Tuning a helical minibinder against TsaE

The target is the tRNA threonylcarbamoyladenosine biosynthesis protein TsaE, from Alphaproteobacteria: MKSKSLKDTYLFSKKISTKIKPGSLILLFGEIGVGKTTFARFLINNIQIKKRIKKTEVLSPTFNIVYDYDCIRFKILHYDLYRIKNYKDILELGVFEENDKNILIIEWPEKIKNKPKSRIEIHFKYSKKINVRNLNIKGFGKFKNFNNEI

The starting binder has 75 residues: MELSEEEQRRFRRRKLKFFKRLIKLLERYGLDEEARELKAKVRKFKNAPYEVFKEQFEKHFWKFLEILQEARRRR

Predicted starting complex, target first:
């Protein structure tokens, strides 16, 4: 699918937010600056709106590893693994430990050597056209039918 | 930037957990002096105001994580 604007990216995030629940693992792949953090902001804000929670400013977790967003009965954990060099550290810091009760959104999942079987991958690529991005969504494991539900 | 007091407490709790895990890893890899140093630093700022705590996390977590990663390469 193609995103031609921030509006398109917002609408994609809104669609996805209707299918995201505690236990969801969303992996955002792509080059620096391609729009991953903007998508994460829209996704978090759309989940907050759906839950009738006041929207918060969504911060980039690049220097802080993770920001938590409270949704009453669960949290959204927004990770950025850019500065973590070793997959073993990702495991030992407990990145995946709370996923069964919470939503995880992970930027730079390329750092995850052995990805969890049940995951949603969103691949962001620059297009030849300026300001256009190609977004490819694929579900795995218990999310294998995720594309059919969008 | 204005996190609520509740958001600030969640941030602090999460980052202290990361420090605790890093300290244990430093000990496991035989870096006991570095583990003691980090533990002492965390004790000094764990209750600091949020902006000070955030700055200290960004300064010390990555420094000691790099120390751990260097030790792993030498094994």
């Amino acid at each position: 699918m193609k995103s031609k604007s921030l509006k398109d990216t917002y609408l994609f995030s809104k669609k996805i937010s209707t299918k995201i629940k505690p236990g969801s693992l969303i992996l955002l792949f792509g080059e620096i600056g391609v729009g991953k953090t903007t998508f994460a902001r829209f996704l978090i804000n759309n989940i907050q709106i759906k839950k009738r929670i006041k929207k918060t400013e969504v911060l980039s977790p690049t220097f802080n590893i993770v920001y938590d967003y409270d949704c009453i009965r669960f949290k959204i954990l927004h990770y950025d693994l850019y500065r973590i060099k070793n997959y073993k550290d990702i495991l030992e810091l407990g990145v995946f430990e709370e996923n069964d009760k919470n939503i995880l959104i992970i930027e730079w999942p390329e750092k995850i050597k052995n990805k969890p079987k049940s995951r949603i991958e969103i691949h962001f690529k620059y297009s030849k056209k300026i300001n256009v991005r190609n977004l490819n969504i694929k579900g795995f494991g218990k999310f294998k039918n995720f594309n059919n539900e969008i | 930037m204005e996190l609520s007091e509740e958001e600030q407490r969640r941030f602090r709790r999460r980052k202290l957990k990361f420090f605790k895990r890093l300290i244990k890893l430093l000990e496991r890899y035989g870096l006991d002096e570095e583990a003691r140093e980090l533990k002492a630093k965390v004790r000094k700022f764990k209750n600091a105001p949020y902006e000070v705590f955030k700055e200290q996390f960004e300064k010390h977590f990555w420094k000691f994580l790099e120390i751990l990663q260097e030790a792993r390469r030498r094994r």

The site on TsaE centers on a loop and strand running from F63 to D68, beside the nonpolar L93. Around it lie acidic D89, E92, E97 and E98 and basic R83, K85 and K88. The binder meets this surface mainly with helices 1 and 3.

All structures and effects here come from comparing predicted complexes, not from measurements. Each design is built on the best so far, the incumbent, and judged against it. Mutations are always in the binder.

1. What do F18->L and F45->I do together? F18 in helix 1 rests against target I65, V66 and L93, while F45 in helix 2 has no lasting target contact. Predicted binding is improved, and this design becomes the incumbent. L18 touches only I65, so the contacts don't explain the gain, and neither mutation can be credited alone.

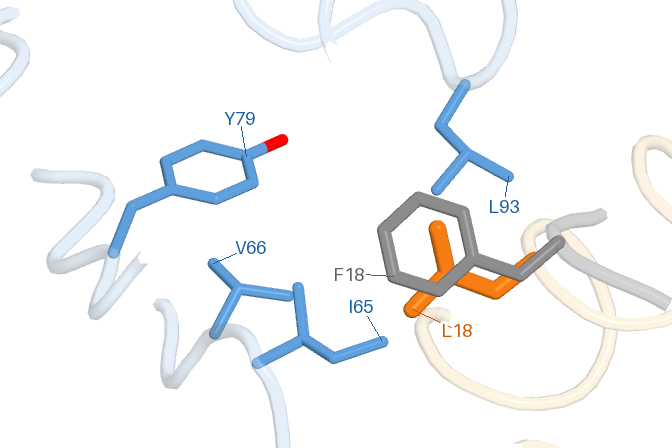
F18->L near target I65, V66, Y79 and L93, with the old side chain gray, the new one orange and target residues blue. These views use one predicted model apiece and draw its polar contacts as dashes; the discussion ignores those that don't recur across predictions.

2. How does F11->I with Q69->N fare? F11 in helix 1 lies against target N64 and Y67; Q69 in helix 3 touches target K85 and hydrogen-bonds to D89. The calculation disfavors the pair. I11 keeps only Y67, and N69 only D89. Among other shifts, binder K15 trades its bonds to the target backbone for another bond to N64, which may contribute to the loss.

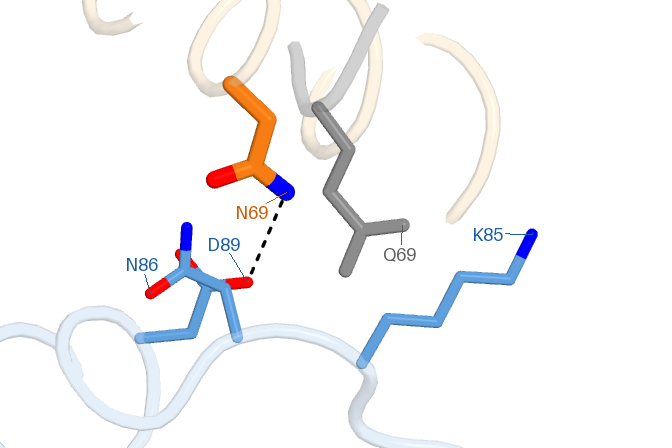
Q69->N near target K85, N86 and D89.

3. What about Q69->L alone, replacing the amide that meets target K85 and D89? This mutation is predicted to diminish binding. Leucine still touches K85 but cannot hydrogen-bond to D89. A purely nonpolar side chain probably suits this charged patch poorly.

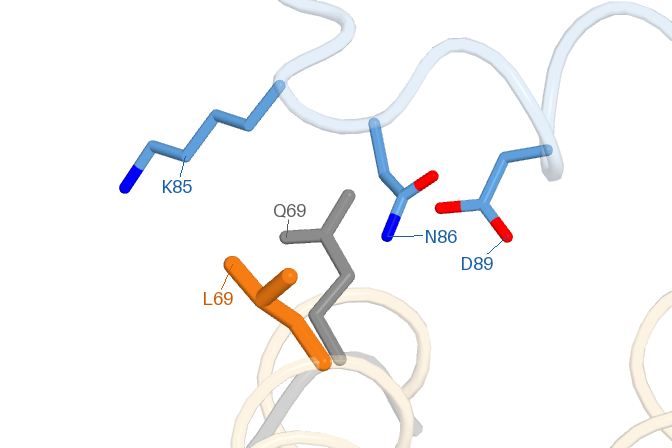
Q69->L near target K85, N86 and D89.

4. Does M1->K matter? M1, in the binder's opening loop, hydrogen-bonds through its backbone to target E57. Predicted binding is essentially unchanged, so the incumbent stays. K1 only grazes E57, with no salt bridge despite their opposite charges.

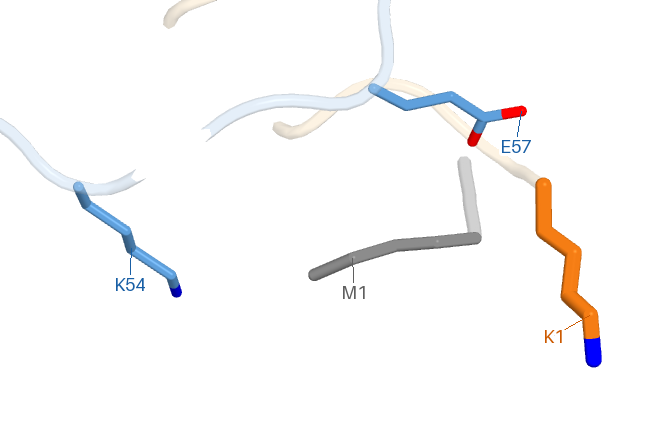
M1->K near target K54 and E57.

5. What follows from K15->N with F57->I? K15 in helix 1 hydrogen-bonds to the backbone of target N64 and V66, and F57 in helix 3 leans on N64. Predicted binding is greatly reduced. N15 scarcely reaches those residues, I57 loses steady contact, and binder E58 also lets go of N64. The smaller side chains likely loosen the hold on the central loop, though their effects cannot be separated.

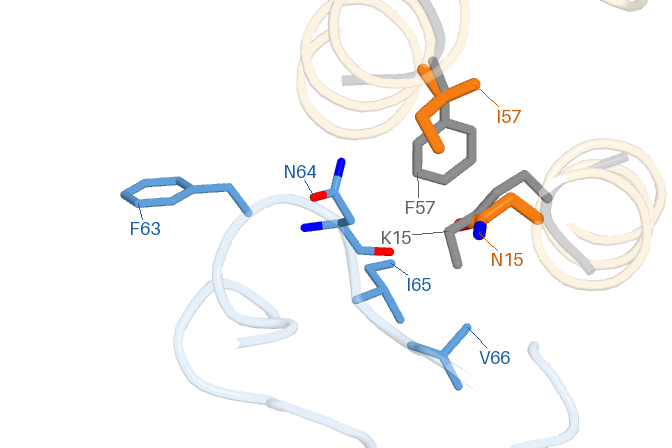
K15->N and F57->I near target F63, N64, I65 and V66.

6. How about E7->Q with Q69->R? E7 in helix 1 touches target T56, and Q69 meets target K85 and D89. The pair is computed to be favorable and is carried forward. Q7 keeps T56 and adds a hydrogen bond to the backbone of target E57, plausibly because an amide can donate one. R69 lies against the like-charged K85 and lacks the D89 bond, so that bond appears dispensable here. Either mutation could be responsible for the gain.

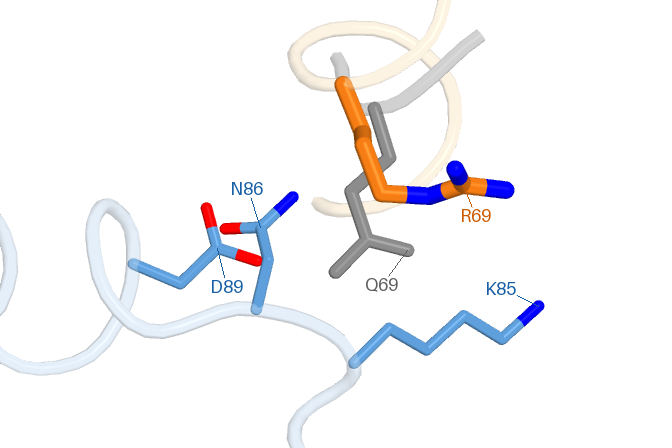
Q69->R near target K85, N86 and D89.

7. What happens with W62->Y? W62 in helix 3 hydrogen-bonds to the backbone of target F63 and contacts I65, R83 and I84. The calculation finds little difference, and tryptophan stays. Y62 lacks the hydrogen bond but covers F63, I65 and R83, suggesting that another aromatic ring can do much the same job.

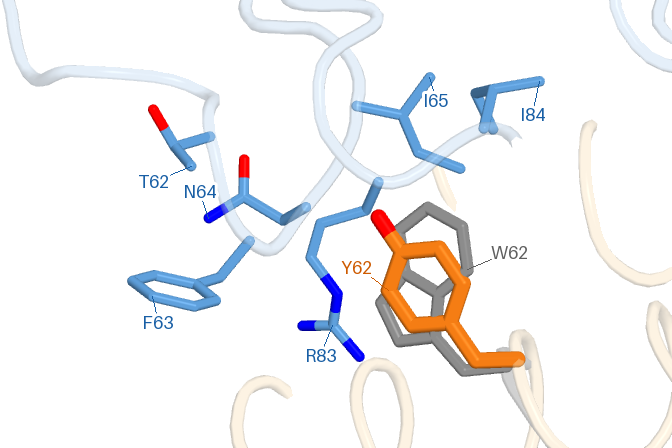
W62->Y near target T62, F63, N64, I65, R83 and I84.

8. What does M1->S do? In the current incumbent, M1 rests on target L59. The mutation is predicted to boost binding and joins the incumbent. S1 has no stable target partner, so the contacts leave this gain unexplained.

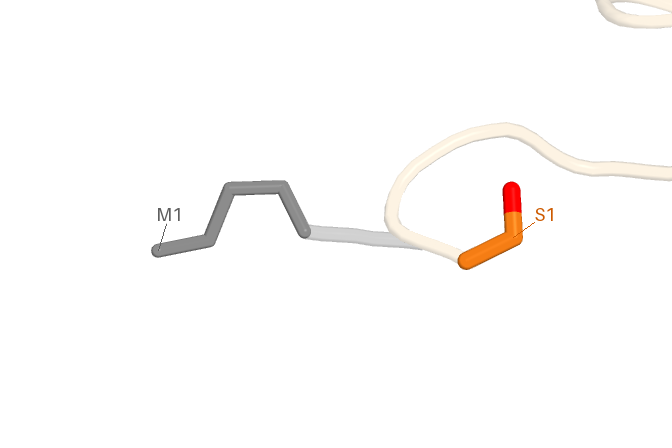
M1->S, with the old binder laid onto the new pose and no target residue close enough to draw.

9. How does the charge reversal E58->R play out? E58 in helix 3 touches target F63 and hydrogen-bonds to N64. Predicted binding is about the same, and glutamate remains. Arginine makes the same contacts, so hydrogen bonding may matter more here than charge.

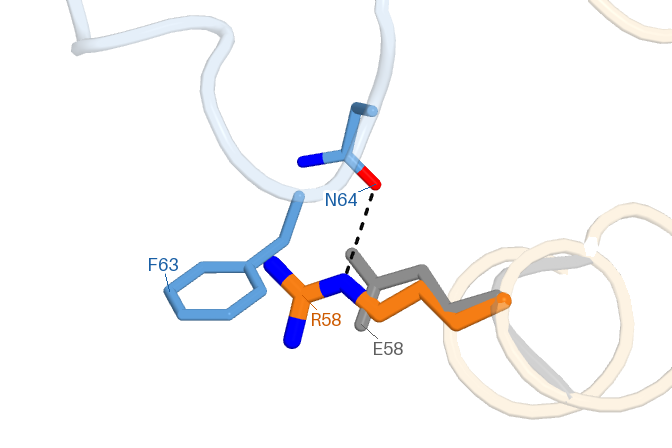
E58->R near target F63 and N64.

10. And if E2->K accompanies E58->R? E2 in the opening loop contacts target L59, while E58 meets target F63 and N64. The pair is computed to be neutral and is not kept. K2 shifts to target E57 and R58 preserves the existing contacts, apparently an even exchange.

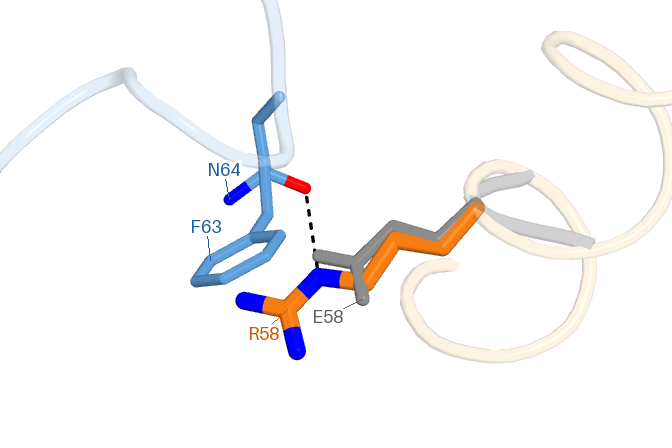
E58->R in the paired design, near target F63 and N64.

11. What comes of E27->R with Q56->A? Neither E27 in helix 1 nor Q56 in helix 3 consistently touches the target. The calculation shows no real preference, and the incumbent stands. Both replacements also stay off the interface, which is the likely reason.

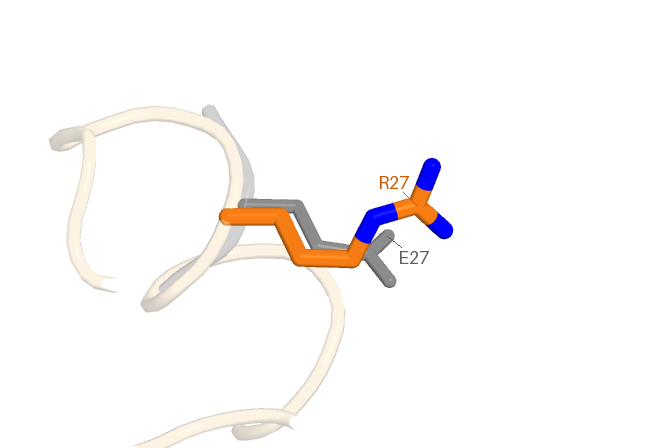
E27->R, with no target residue close enough to draw.

12. What if Q56->A is paired with K39->A? Like Q56, K39 in helix 2 has no regular target partner. Predicted binding holds level, and neither mutation is adopted. The alanines make no lasting target contact either, so the interface probably feels little change.

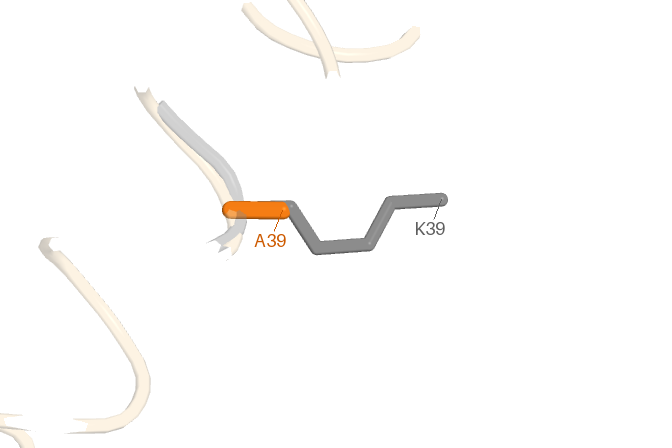
K39->A, with no target residue near enough to show.

13. Where do R21->L and F57->L lead? R21 in helix 1 forms a salt bridge with target E97, hydrogen-bonds to the E92 backbone and touches L93; F57 meets target N64. The calculation strongly disfavors this design. The binder can no longer be placed reliably, so its new contacts are unknown. Leucine cannot supply arginine's polar bonds, a plausible cause, but both large losses so far also replace F57.

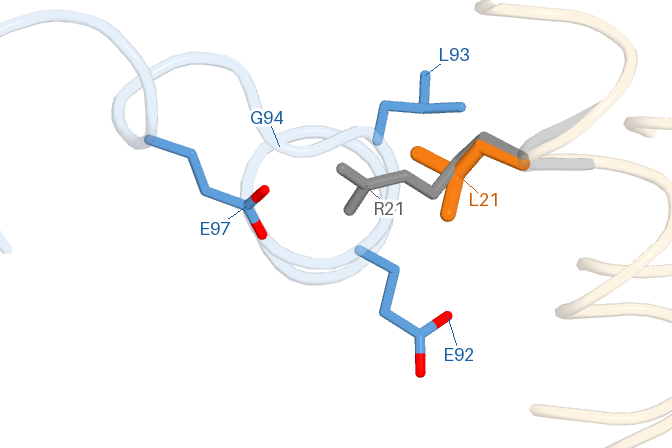
R21->L laid onto the earlier design's pose, near target E92, L93, G94 and E97.

14. What is the effect of L25->M, where helix 1 touches target E92? Predicted binding is effectively unchanged, and leucine stays. Methionine reaches target D89 and L93 as well, but polar links from binder Q7, Y29 and E66 disappear. The gains and losses may cancel.

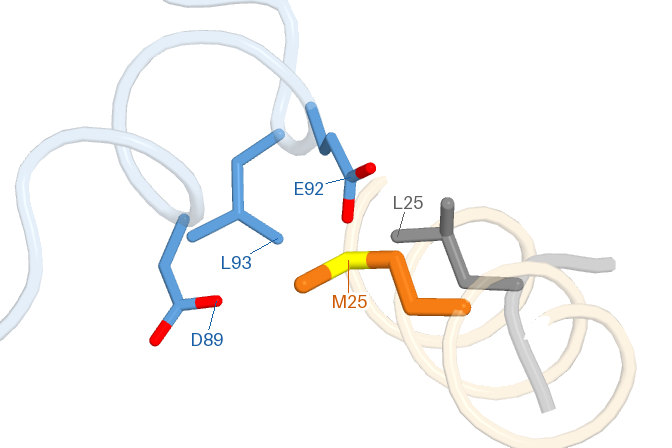
L25->M near target D89, E92 and L93.

15. What does Q56->A do alone, at a position without a steady target partner? It is computed to be neutral and is left out. A56 also stays clear of the target, consistent with both earlier pairings.

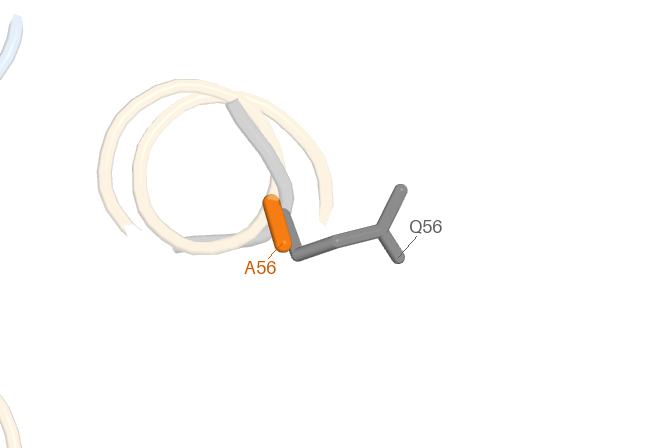
Q56->A, with no target residue within drawing range.

16. How does L25->M combine with K54->E? L25 touches target E92, and K54 in helix 3 only brushes target N64 and Y67. The combination is computed to be unfavorable. M25 again broadens its contacts, and E54 meets N64 and hydrogen-bonds to Y67. However, binder F11 loses N64, and binder K15 and Q7 lose their bonds to the backbone of target N64 and E57, respectively. Since L25->M alone is neutral, K54->E probably tips the balance by disturbing the contacts around N64.

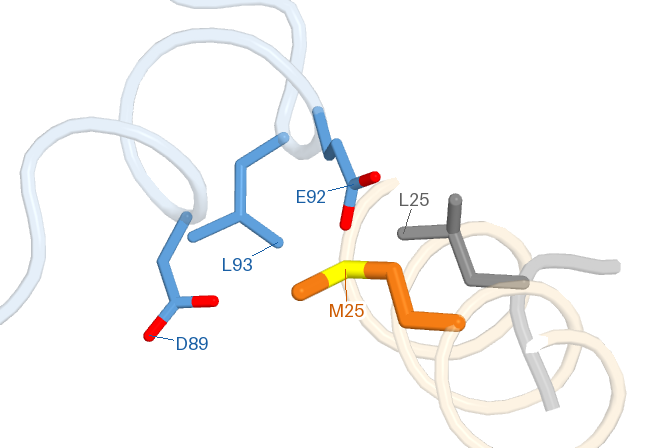
L25->M in the paired design, near target D89, E92 and L93.

The best overall is design 8, carrying M1->S, E7->Q, F18->L, F45->I and Q69->R. Its interface is modelled confidently, and its predicted binding is greatly improved over the start.

Its sequence is: SELSEEQQRRFRRRKLKLFKRLIKLLERYGLDEEARELKAKVRKIKNAPYEVFKEQFEKHFWKFLEILREARRRR

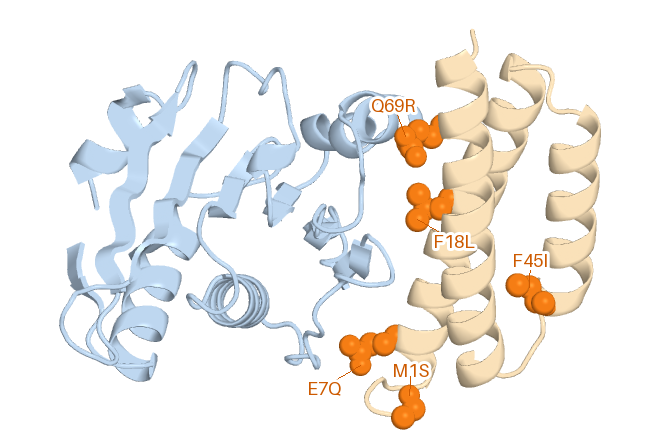
The final complex, with the target pale blue, the binder pale orange and side chains that differ from the start as orange spheres.

Against TsaE, the predictions favor a binder that holds the target's F63 to Y67 stretch with aromatic side chains and hydrogen bonds. Binder F11, F57, F61 and W62 supply the rings, with tyrosine tolerated at 62. Binder K15 reaches the target backbone, and position 58 accepts glutamate or arginine to bond with target N64. Long basic side chains at binder 14, 17, 21 and 72 pair with the surrounding acids, although only 21 is varied here.

The predictions also favor serine at binder 1, glutamine at 7 together with arginine at 69, and leucine at 18 together with isoleucine at 45. They disfavor leucine at 69, the paired shortening of F11 and Q69, and especially replacing F57 along with K15 or R21. Extra contacts bring no predicted benefit in the designs where they cost existing hydrogen bonds to the target backbone.